User: The target is the F-box protein PP2-B10-like from Ananas comosus.

Target sequence: MLYVENSFLSVKIHVRKVDENKIAEYLVAVRTHAPKSRGKSIRTDGRGTGSSVVKIRPRDLTISQSETSQCWAWIRDPPSSDEEVAEMMDLCRLEIEGKSDCKDLTTGKTYAAYLIFKIAEESCGLTSPYPDARVALGDHEAKACAVCLDPSKGKKKHEDDVRLPRKRNDGWMEIELGEFTVNRGEEGEKVRMSLSETKVMNWKKGLIVGGIEIRPKKKAA

Starting nanobody, numbered sequentially along the chain: QVKLQESGGGLVQPGGSLRLSCASSVPITTFRNMGWYRQAPGKQRELVAGINKRGFTAYADSVKGRFTISRDDAKNTVFLQMNSLTTEDTAVYYCNAQATVNGKSVQYWGQGTQVTVSS

The two are predicted to dock like this:
Amino acid sequence: MLYVENSFLSVKIHVRKVDENKIAEYLVAVRTHAPKSRGKSIRTDGRGTGSSVVKIRPRDLTISQSETSQCWAWIRDPPSSDEEVAEMMDLCRLEIEGKSDCKDLTTGKTYAAYLIFKIAEESCGLTSPYPDARVALGDHEAKACAVCLDPSKGKKKHEDDVRLPRKRNDGWMEIELGEFTVNRGEEGEKVRMSLSETKVMNWKKGLIVGGIEIRPKKKAA
Amino acid sequence: QVKLQESGGGLVQPGGSLRLSCASSVPITTFRNMGWYRQAPGKQRELVAGINKRGFTAYADSVKGRFTISRDDAKNTVFLQMNSLTTEDTAVYYCNAQATVNGKSVQYWGQGTQVTVSS
């Protein structure tokens, strides 16, 4: 109790200085996906240290129905963060969009956009059907790509064209939404990035949205 | 142990109405959500309408404004009022409920009721 209480107290209670929902804090966040290092590397501005050029916070995304508490809960993860993230409560329509200008991007370079996320312990509906991911810049839109947000529950072989997530060093997951190149003359355009599942509209629960990051990617020949 | 029984399907003319009912053998307040799905021959099963424990409703785009889902907790029943029916609404309609049991998501399905819209 003393060691466990001190661990949870220092990490969880300081974040939960709101003095509400203390019980939920104690029980839940440690069980999700969880090495101890989770959530420590996420940046909240549009500019990372060396690897990420743009970071878009969850509050700066357009998340369908994100202001409806029956659909999304705004929480802090890690609890000490001054940034809120969005947890999908139990809903059918998945639509997430992000936009970024190109001012911190280099003309002629290829970049990729990544959704940063976690899967809550009590999740469902995130293995299939596969959401579509898209990236567009100006009038150029890449082909949509199917993604699997939670491959661990299926345990089935996924199709070759389905992107899978990978684990980050900070305990979050990430999945590539798409690539784009800033061509000459497009420096004034906005990159548009999306993830959606609105065709089957199965019940979904437990997606925790941590934001979108844009990073350089080596251009294929 | 959990059983969902649909009723109210049948044959109806275009422009007509039907009301589907789904009676549960257990209190529907124990489910996280309930809803109606449909499947036409050769098509994927798709959501028609859903309602969660907190009263949020979801509708397929093709039925918005024509169909209304509701629940009656005292009767352990979920309803689907279907108005302005078209031949595209012809399908088997399934009641569905989701619950959390021992930390895991569990779904329950009814046997389905046929809705046929034709002249």
């Amino acid at each position: 109790m003393l060691y466990v209480e001190n661990s949870f107290l220092s990490v969880k209670i300081h974040v939960r200085k709101v003095d509400e929902n203390k019980i939920a804090e104690y029980l839940v966040a440690v069980r999700t996906h969880a090495p101890k290092s989770r959530g420590k590397s996420i940046r909240t501005d549009g500019r990372g240290t060396g690897s990420s050029v743009v970071k878009i916070r969850p509050r700066d995304l357009t998340i369908s129905q994100s202001e409806t508490s029956q659909c999304w809960a705004w929480i802090r993860d890690p609890p000490s963060s001054d940034e809120e993230v969005a947890e999908m409560m139990d809903l059918c329509r998945l639509e997430i969009e992000g936009k970024s200008d190109c001012k911190d991007l280099t003309t002629g370079k290829t970049y990729a956009a990544y959704l940063i996320f976690k899967i809550a312990e009590e999740s469902c509906g995130l293995t299939s059907p596969y959401p579509d991911a898209r990236v567009a810049l100006g009038d150029h839109e890449a082909k949509a790509c199917a993604v699997c947000l939670d491959p661990s529950k299926g345990k089935k072989k996924h199709e070759d064209d389905v992107r899978l997530p990978r684990k980050r060093n900070d305990g979050w997951m990430e999945i590539e939404l798409g690539e784009f190149t800033v061509n000459r003359g497009e420096e004034g355009e906005k990159v548009r990035m999306s993830l959606s599942e609105t065709k089957v509209m199965n019940w979904k629960k437990g997606l925790i949205v941590g934001g979108i990051e844009i990073r350089p990617k080596k251009k294929a020949a | 142990q959990v059983k969902l029984q649909e009723s109210g399907g049948g044959l109806v003319q275009p422009g007509g109405s039907l009301r589907l009912s789904c009676a549960s053998s257990v209190p529907i307040t124990t489910f996280r959500n309930m809803g109606w799905y449909r499947q036409a021959p050769g098509k994927q099963r798709e959501l028609v309408a859903g309602i969660n424990k907190r009263g949020f409703t979801a509708y397929a785009d093709s039925v918005k404004g024509r169909f209304t889902i509701s629940r009656d907790d005292a009767k352990n029943t979920v309803f689907l009022q279907m108005n302005s029916l078209t031949t595209e609404d012809t399908a088997v309609y399934y009641c569905n409920a989701q619950a959390t049991v021992n930390g895991k998501s569990v779904q329950y399905w009814g046997q389905g009721t046929q809705v046929t819209v034709s002249s």

Reply: All structures here are modelled, and the effects on binding are predicted from them rather than measured.

User: What does Ala58Pro + Gly103Lys do to the binder?

Reply: The pair is expected to enhance affinity greatly and becomes the running best. In CDR2, Pro58 keeps alanine's contact with target Cys92 and also reaches Trp203, as does binder Phe56. In CDR3, Lys103 grazes target Glu122, where glycine has no stable partner. This trial cannot separate their contributions.

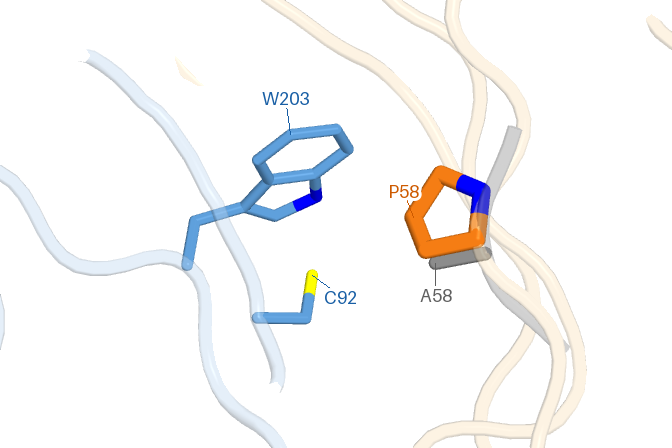
Ala58Pro beside target Cys92 and Trp203, with the old side chain gray, the new one orange and target residues blue. The close-ups each come from a single predicted structure, whose polar contacts are dashed; only those that persist from model to model count as bonds in the text.

User: How does Phe56Tyr fare?

Reply: Expected affinity is essentially unchanged, so the running best keeps phenylalanine. Either CDR2 ring rests against target Cys71, Leu91 and Trp203. Tyrosine adds hydrogen bonds to target Gln65 and the Cys92 backbone, which may only repay the cost of taking its hydroxyl out of water.

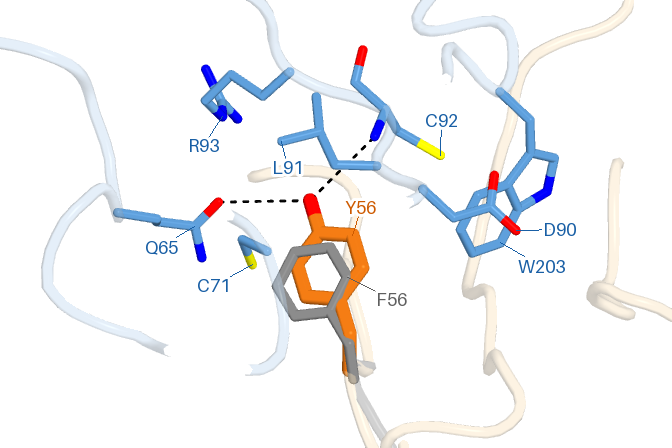
Phe56Tyr among target Gln65, Cys71, Leu91, Cys92 and Trp203, with the old binder overlaid on the new pose.

User: What about Gly50Ala?

Reply: It is expected to reduce affinity, and glycine stays. The added methyl turns this CDR2 position's faint contact with target Trp203 into close packing, and binder Arg32 gains a salt bridge to target Asp90. Those gains don't explain the loss; crowding or backbone strain might.

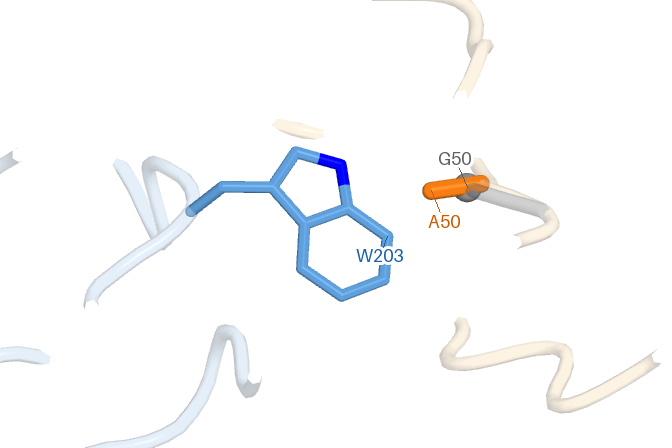
Gly50Ala next to target Trp203.

User: And Asn33Leu + Gly50Asn?

Reply: A large reduction in affinity is expected, so neither is kept. In the running best, Asn33 of CDR1 lies against target Trp203 and hydrogen-bonds to it, with Gly50 close by. Leucine's side chain cannot make that bond, but the variant has no reliable placement, leaving the cause uncertain.

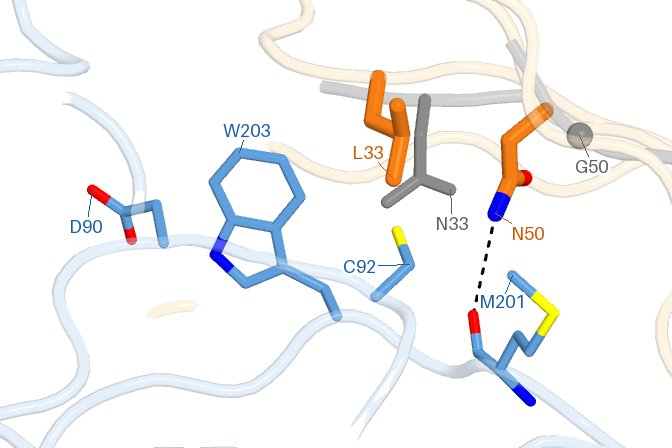
Asn33Leu + Gly50Asn with target Asp90, Cys92, Met201 and Trp203.

User: What comes of Met34Thr?

Reply: Affinity is expected to stay about level, and methionine remains. Either residue at this CDR1 position only brushes target Trp203. Binder Arg32 gains a salt bridge to target Asp90 but also sits near the target's positive Lys205, effects that may cancel.

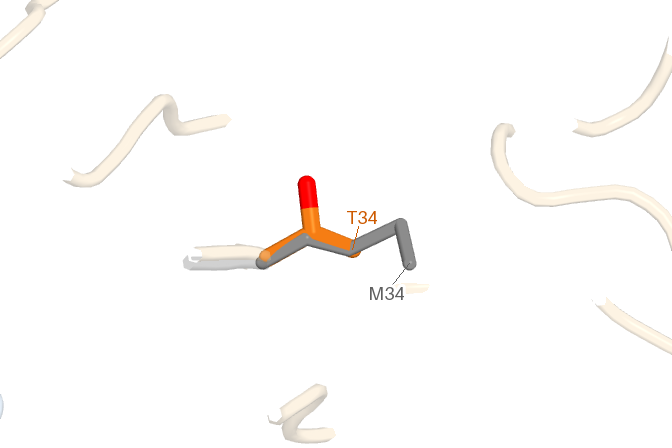
Met34Thr, with the old binder overlaid on the new pose and no target residue near enough to draw.

User: How about Gly50Lys + Tyr59Met?

Reply: Together they are expected to reduce affinity sharply and are dropped. Beforehand, these CDR2 residues make only light contact, Gly50 with target Trp203 and Tyr59 with target Arg93 and Met201. The variant cannot be placed with confidence. Lysine may be too bulky, though its effect isn't isolated.

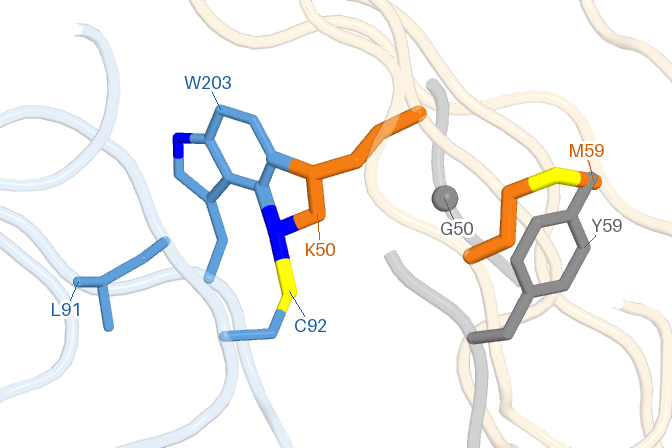
Gly50Lys + Tyr59Met near target Leu91, Cys92 and Trp203.

User: What does Gly50Ile do?

Reply: This change alone is expected to reduce affinity greatly, so glycine stays. No dependable pose emerges. Given alanine's milder loss, a reasonable inference is that the gap beside target Trp203 has little room for any side chain.

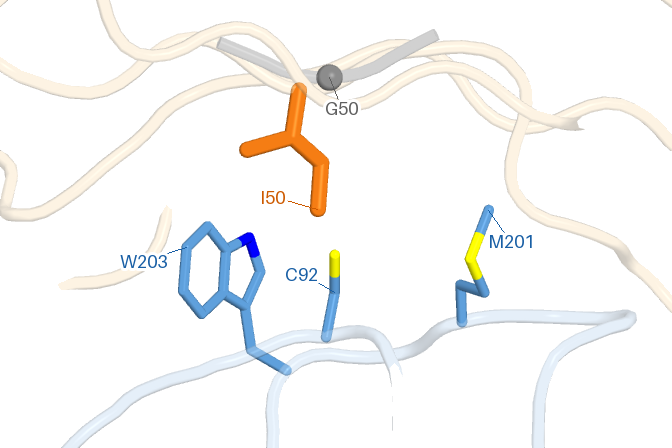
Gly50Ile with target Cys92, Met201 and Trp203.

User: And Gln98Tyr?

Reply: It is expected to enhance affinity and joins the running best. Glutamine in this CDR3 position skims target Trp203, whereas tyrosine settles against it, probably because a flat ring suits tryptophan's broad face. Binder Ser105 now meets target Cys124, and binder Arg32 pairs with target Asp90 while nearing Lys205.

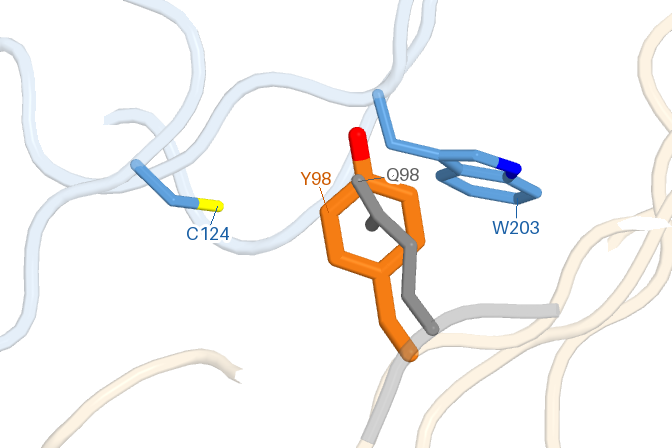
Gln98Tyr beside target Cys124 and Trp203.

User: What happens with Arg32Val?

Reply: Expected affinity falls steeply, and arginine is retained. In CDR1, Arg32 forms a salt bridge with target Asp90, which short, uncharged valine scarcely reaches. That attraction apparently outweighs any repulsion from target Lys205.

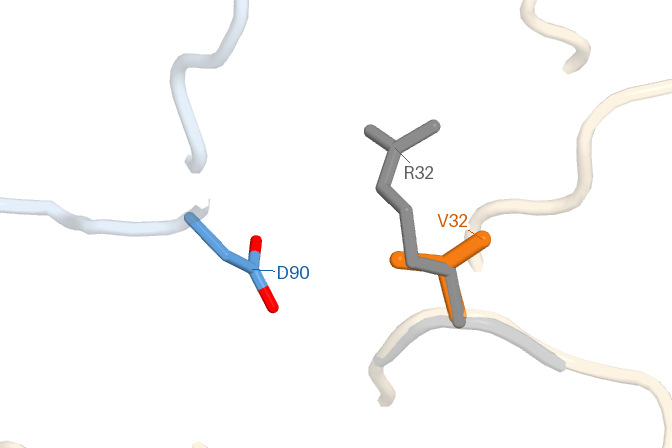
Arg32Val near target Asp90, with the old binder overlaid on the new pose.

User: How does Phe56Tyr + Tyr98Gln + Ser105Asn fare?

Reply: The combination is expected to enhance affinity and becomes the running best. Position 56 keeps target Cys71 and Trp203, trading contacts with Gln65 and Gln70 for Leu91 and a hydrogen bond to the Cys92 backbone. In CDR3, Gln98 and Asn105 still meet target Trp203 and Cys124, respectively. Binder Asn52 gains hydrogen bonds to the target backbone at Gln70 and Asp90, while framework contacts with target Val200 and Asn202 disappear. The new bonds plausibly help, but no single change can take the credit.

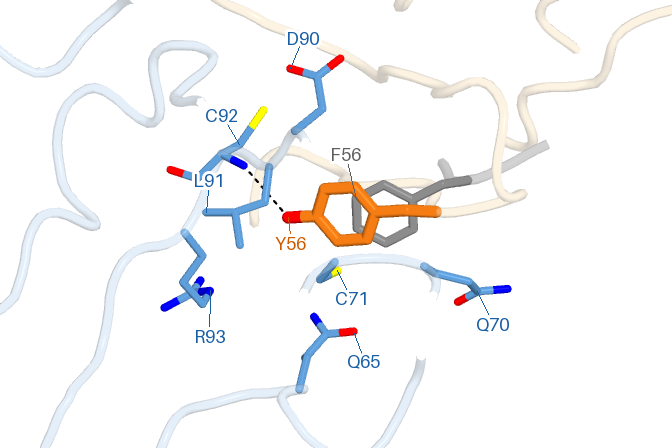
Phe56Tyr among target Gln65, Gln70, Cys71, Asp90, Leu91 and Cys92.

User: What about Gly50Asp + Gly55Arg + Pro58Leu?

Reply: These CDR2 changes are expected to reduce affinity severely, and none is kept. Beforehand, Pro58 sits against target Cys92 and Trp203, while the glycines lightly touch target Trp203 and Gln70. The variant's placement is unreliable. Crowding at position 50 would fit earlier trials, but the other changes could contribute.

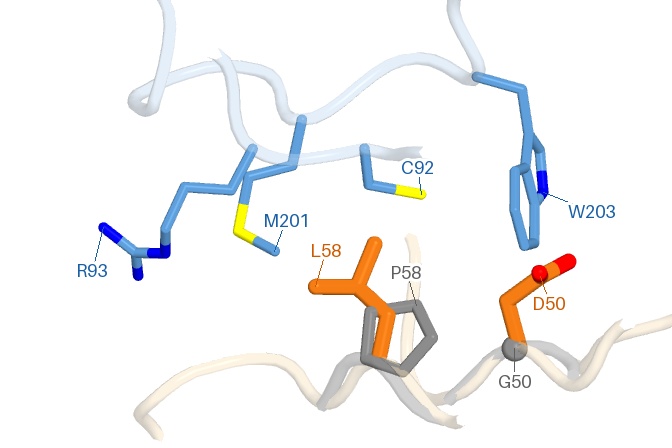
Pro58Leu + Gly50Asp overlaid on the earlier pose, beside target Cys92, Arg93, Met201 and Trp203.

User: And Met34Tyr + Arg54Asn + Asn105Leu?

Reply: Reduced affinity is expected, so the running best stands. Arg54 in CDR2 lies along target Gln70 and Met89, whereas asparagine merely grazes Gln70. Tyr34 gains a backbone hydrogen bond to target Trp203, and Leu105 keeps the contact with target Cys124. The pose shifts, however, and binder Asn52 and Tyr56 lose their bonds to the target backbone, a plausible cost.

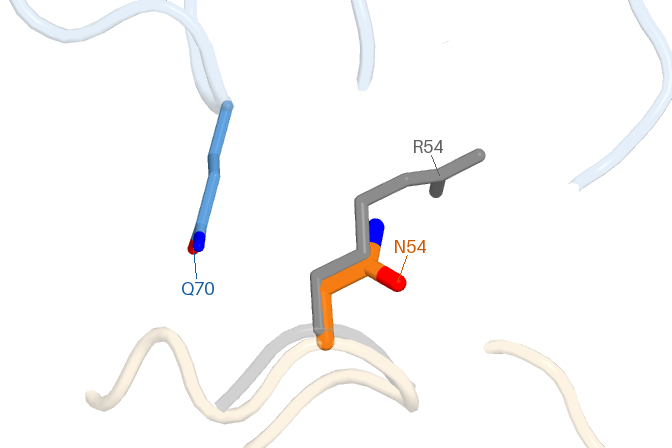
Arg54Asn beside target Gln70, with the old binder overlaid on the new pose.

User: What does Asn52Gly + Tyr56Glu + Pro58Tyr do?

Reply: It is expected to reduce affinity greatly and is discarded. Gly52 loses asparagine's bonds to the target backbone, and Glu56 gives up the ring's contacts with target Cys71, Leu91 and Trp203. A carboxylate probably suits this greasy patch poorly, especially near target Asp90. Tyr58 adds contact with target Leu91 in a shifted pose, apparently without making up the difference.

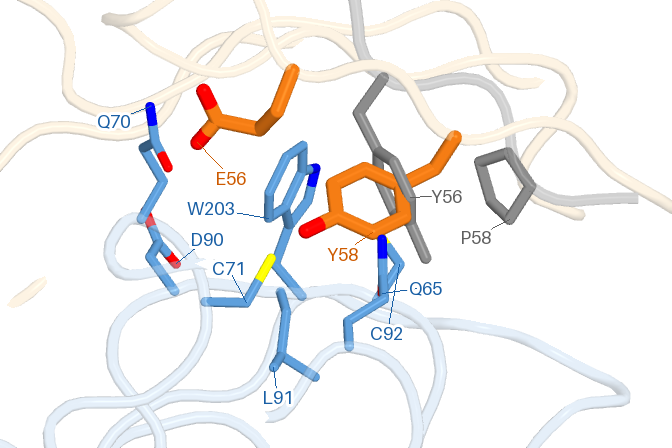
Pro58Tyr + Tyr56Glu among target Gln70, Cys71, Asp90, Leu91, Cys92 and Trp203.

User: How about Arg54Glu + Tyr56Ile + Asn105Ser?

Reply: Expected affinity drops, and none is carried forward. Glu54 and Ile56 both touch target Gln70 but lose their predecessors' hydrogen bonds and wider packing, while Ser105 still meets target Cys124. The thinner CDR2 contact is a likely cause.

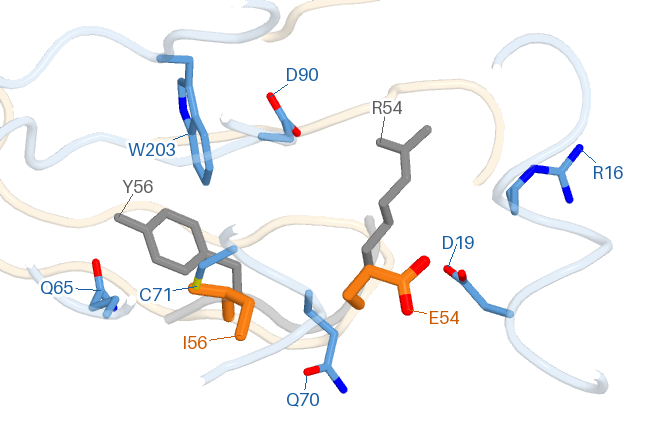
Tyr56Ile + Arg54Glu with target Gln65, Gln70, Cys71, Asp90 and Trp203.

User: What comes of Gly55Met + Pro58Leu?

Reply: A large reduction in affinity is expected, so both are dropped. Met55 loses glycine's faint contact with target Gln70. Leu58 adds target Met201 to proline's partners, but binder Tyr56 loses its hold on target Trp203 and the Cys92 backbone. Leucine may displace that tyrosine, or methionine may distort the loop.

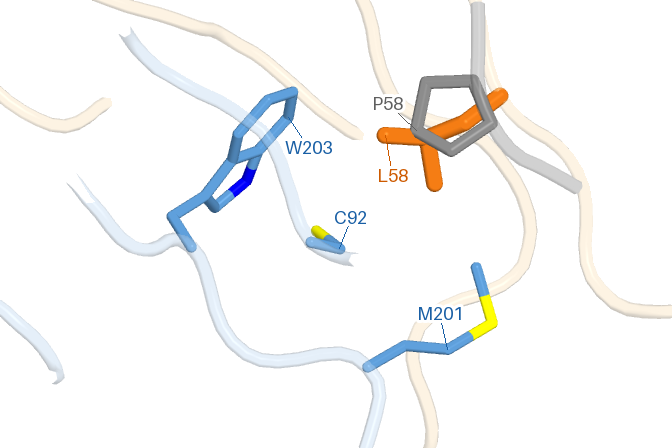
Pro58Leu beside target Cys92, Met201 and Trp203.

User: And Pro58Ala?

Reply: This reversion is expected to enhance affinity and enters the running best. Alanine keeps target Cys92 and gives up Trp203, while binder Tyr56 gains packing against target Cys92 and a hydrogen bond to the Arg93 backbone. A smaller neighbour may let tyrosine settle closer. Lys103 might therefore explain the first trial's gain, although the surrounding residues now differ.

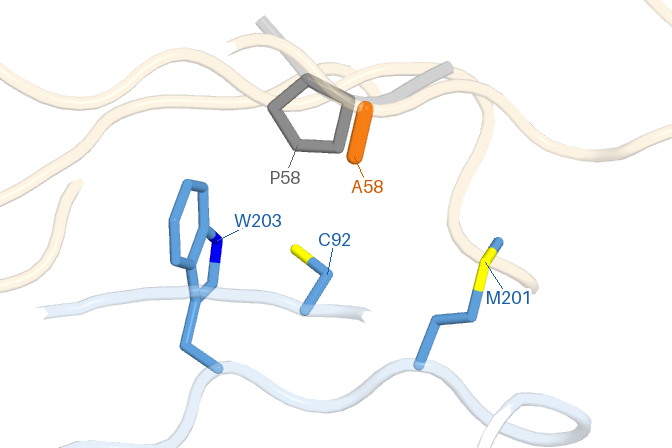
Pro58Ala beside target Cys92, Met201 and Trp203.

User: What happens with Arg32Thr + Asn52Arg?

Reply: The pair is expected to reduce affinity sharply and is not kept. Arg52 preserves asparagine's bonds to the target backbone, but Thr32 loses the salt bridge to target Asp90, as valine does. The pose shifts, and binder Tyr56 loses packing against target Gln65, Gln70 and Cys92. Arginine at 52 apparently cannot substitute for arginine at 32.

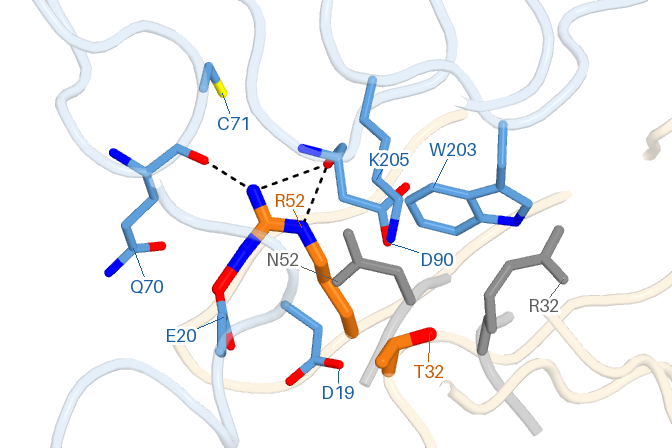
Asn52Arg + Arg32Thr among target Gln70, Cys71, Asp90, Trp203 and Lys205.

User: Which design is best overall, and what does this target want?

Reply: The best carries Phe56Tyr + Gly103Lys + Ser105Asn, which together are expected to enhance affinity greatly over the start, with a confidently modelled interface.

Final sequence: QVKLQESGGGLVQPGGSLRLSCASSVPITTFRNMGWYRQAPGKQRELVAGINKRGYTAYADSVKGRFTISRDDAKNTVFLQMNSLTTEDTAVYYCNAQATVNKKNVQYWGQGTQVTVSS

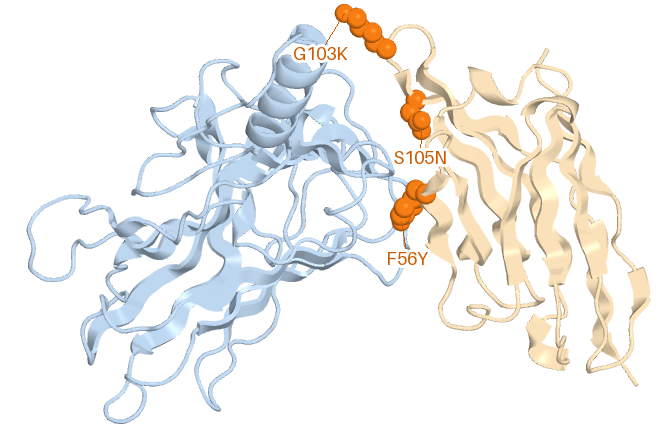
The final complex, with the target pale blue, the binder pale orange and side chains that differ from the start as orange spheres.

The predictions favor a binder that surrounds target Trp203 and grips the loops around Gln70 and Asp90 to Arg93. In CDR1, they favor positive Arg32 opposite target Asp90, with Asn33 hydrogen-bonding alongside. In CDR2, they favor Asn52 bonding to the target backbone, a long Arg54, an aromatic ring at 56 and a small Ala58. Binder Gln98 and Asn105 meet target Trp203 and Cys124, while the framework supplies hydrophobic Leu47 against target Cys92 and Met201, and acidic Asp61 opposite target Arg93.

They disfavor adding a side chain at Gly50 or removing the charge at 32. Bulk at 58 and loss of the ring at 56 also look best avoided, though that evidence comes only from combined changes.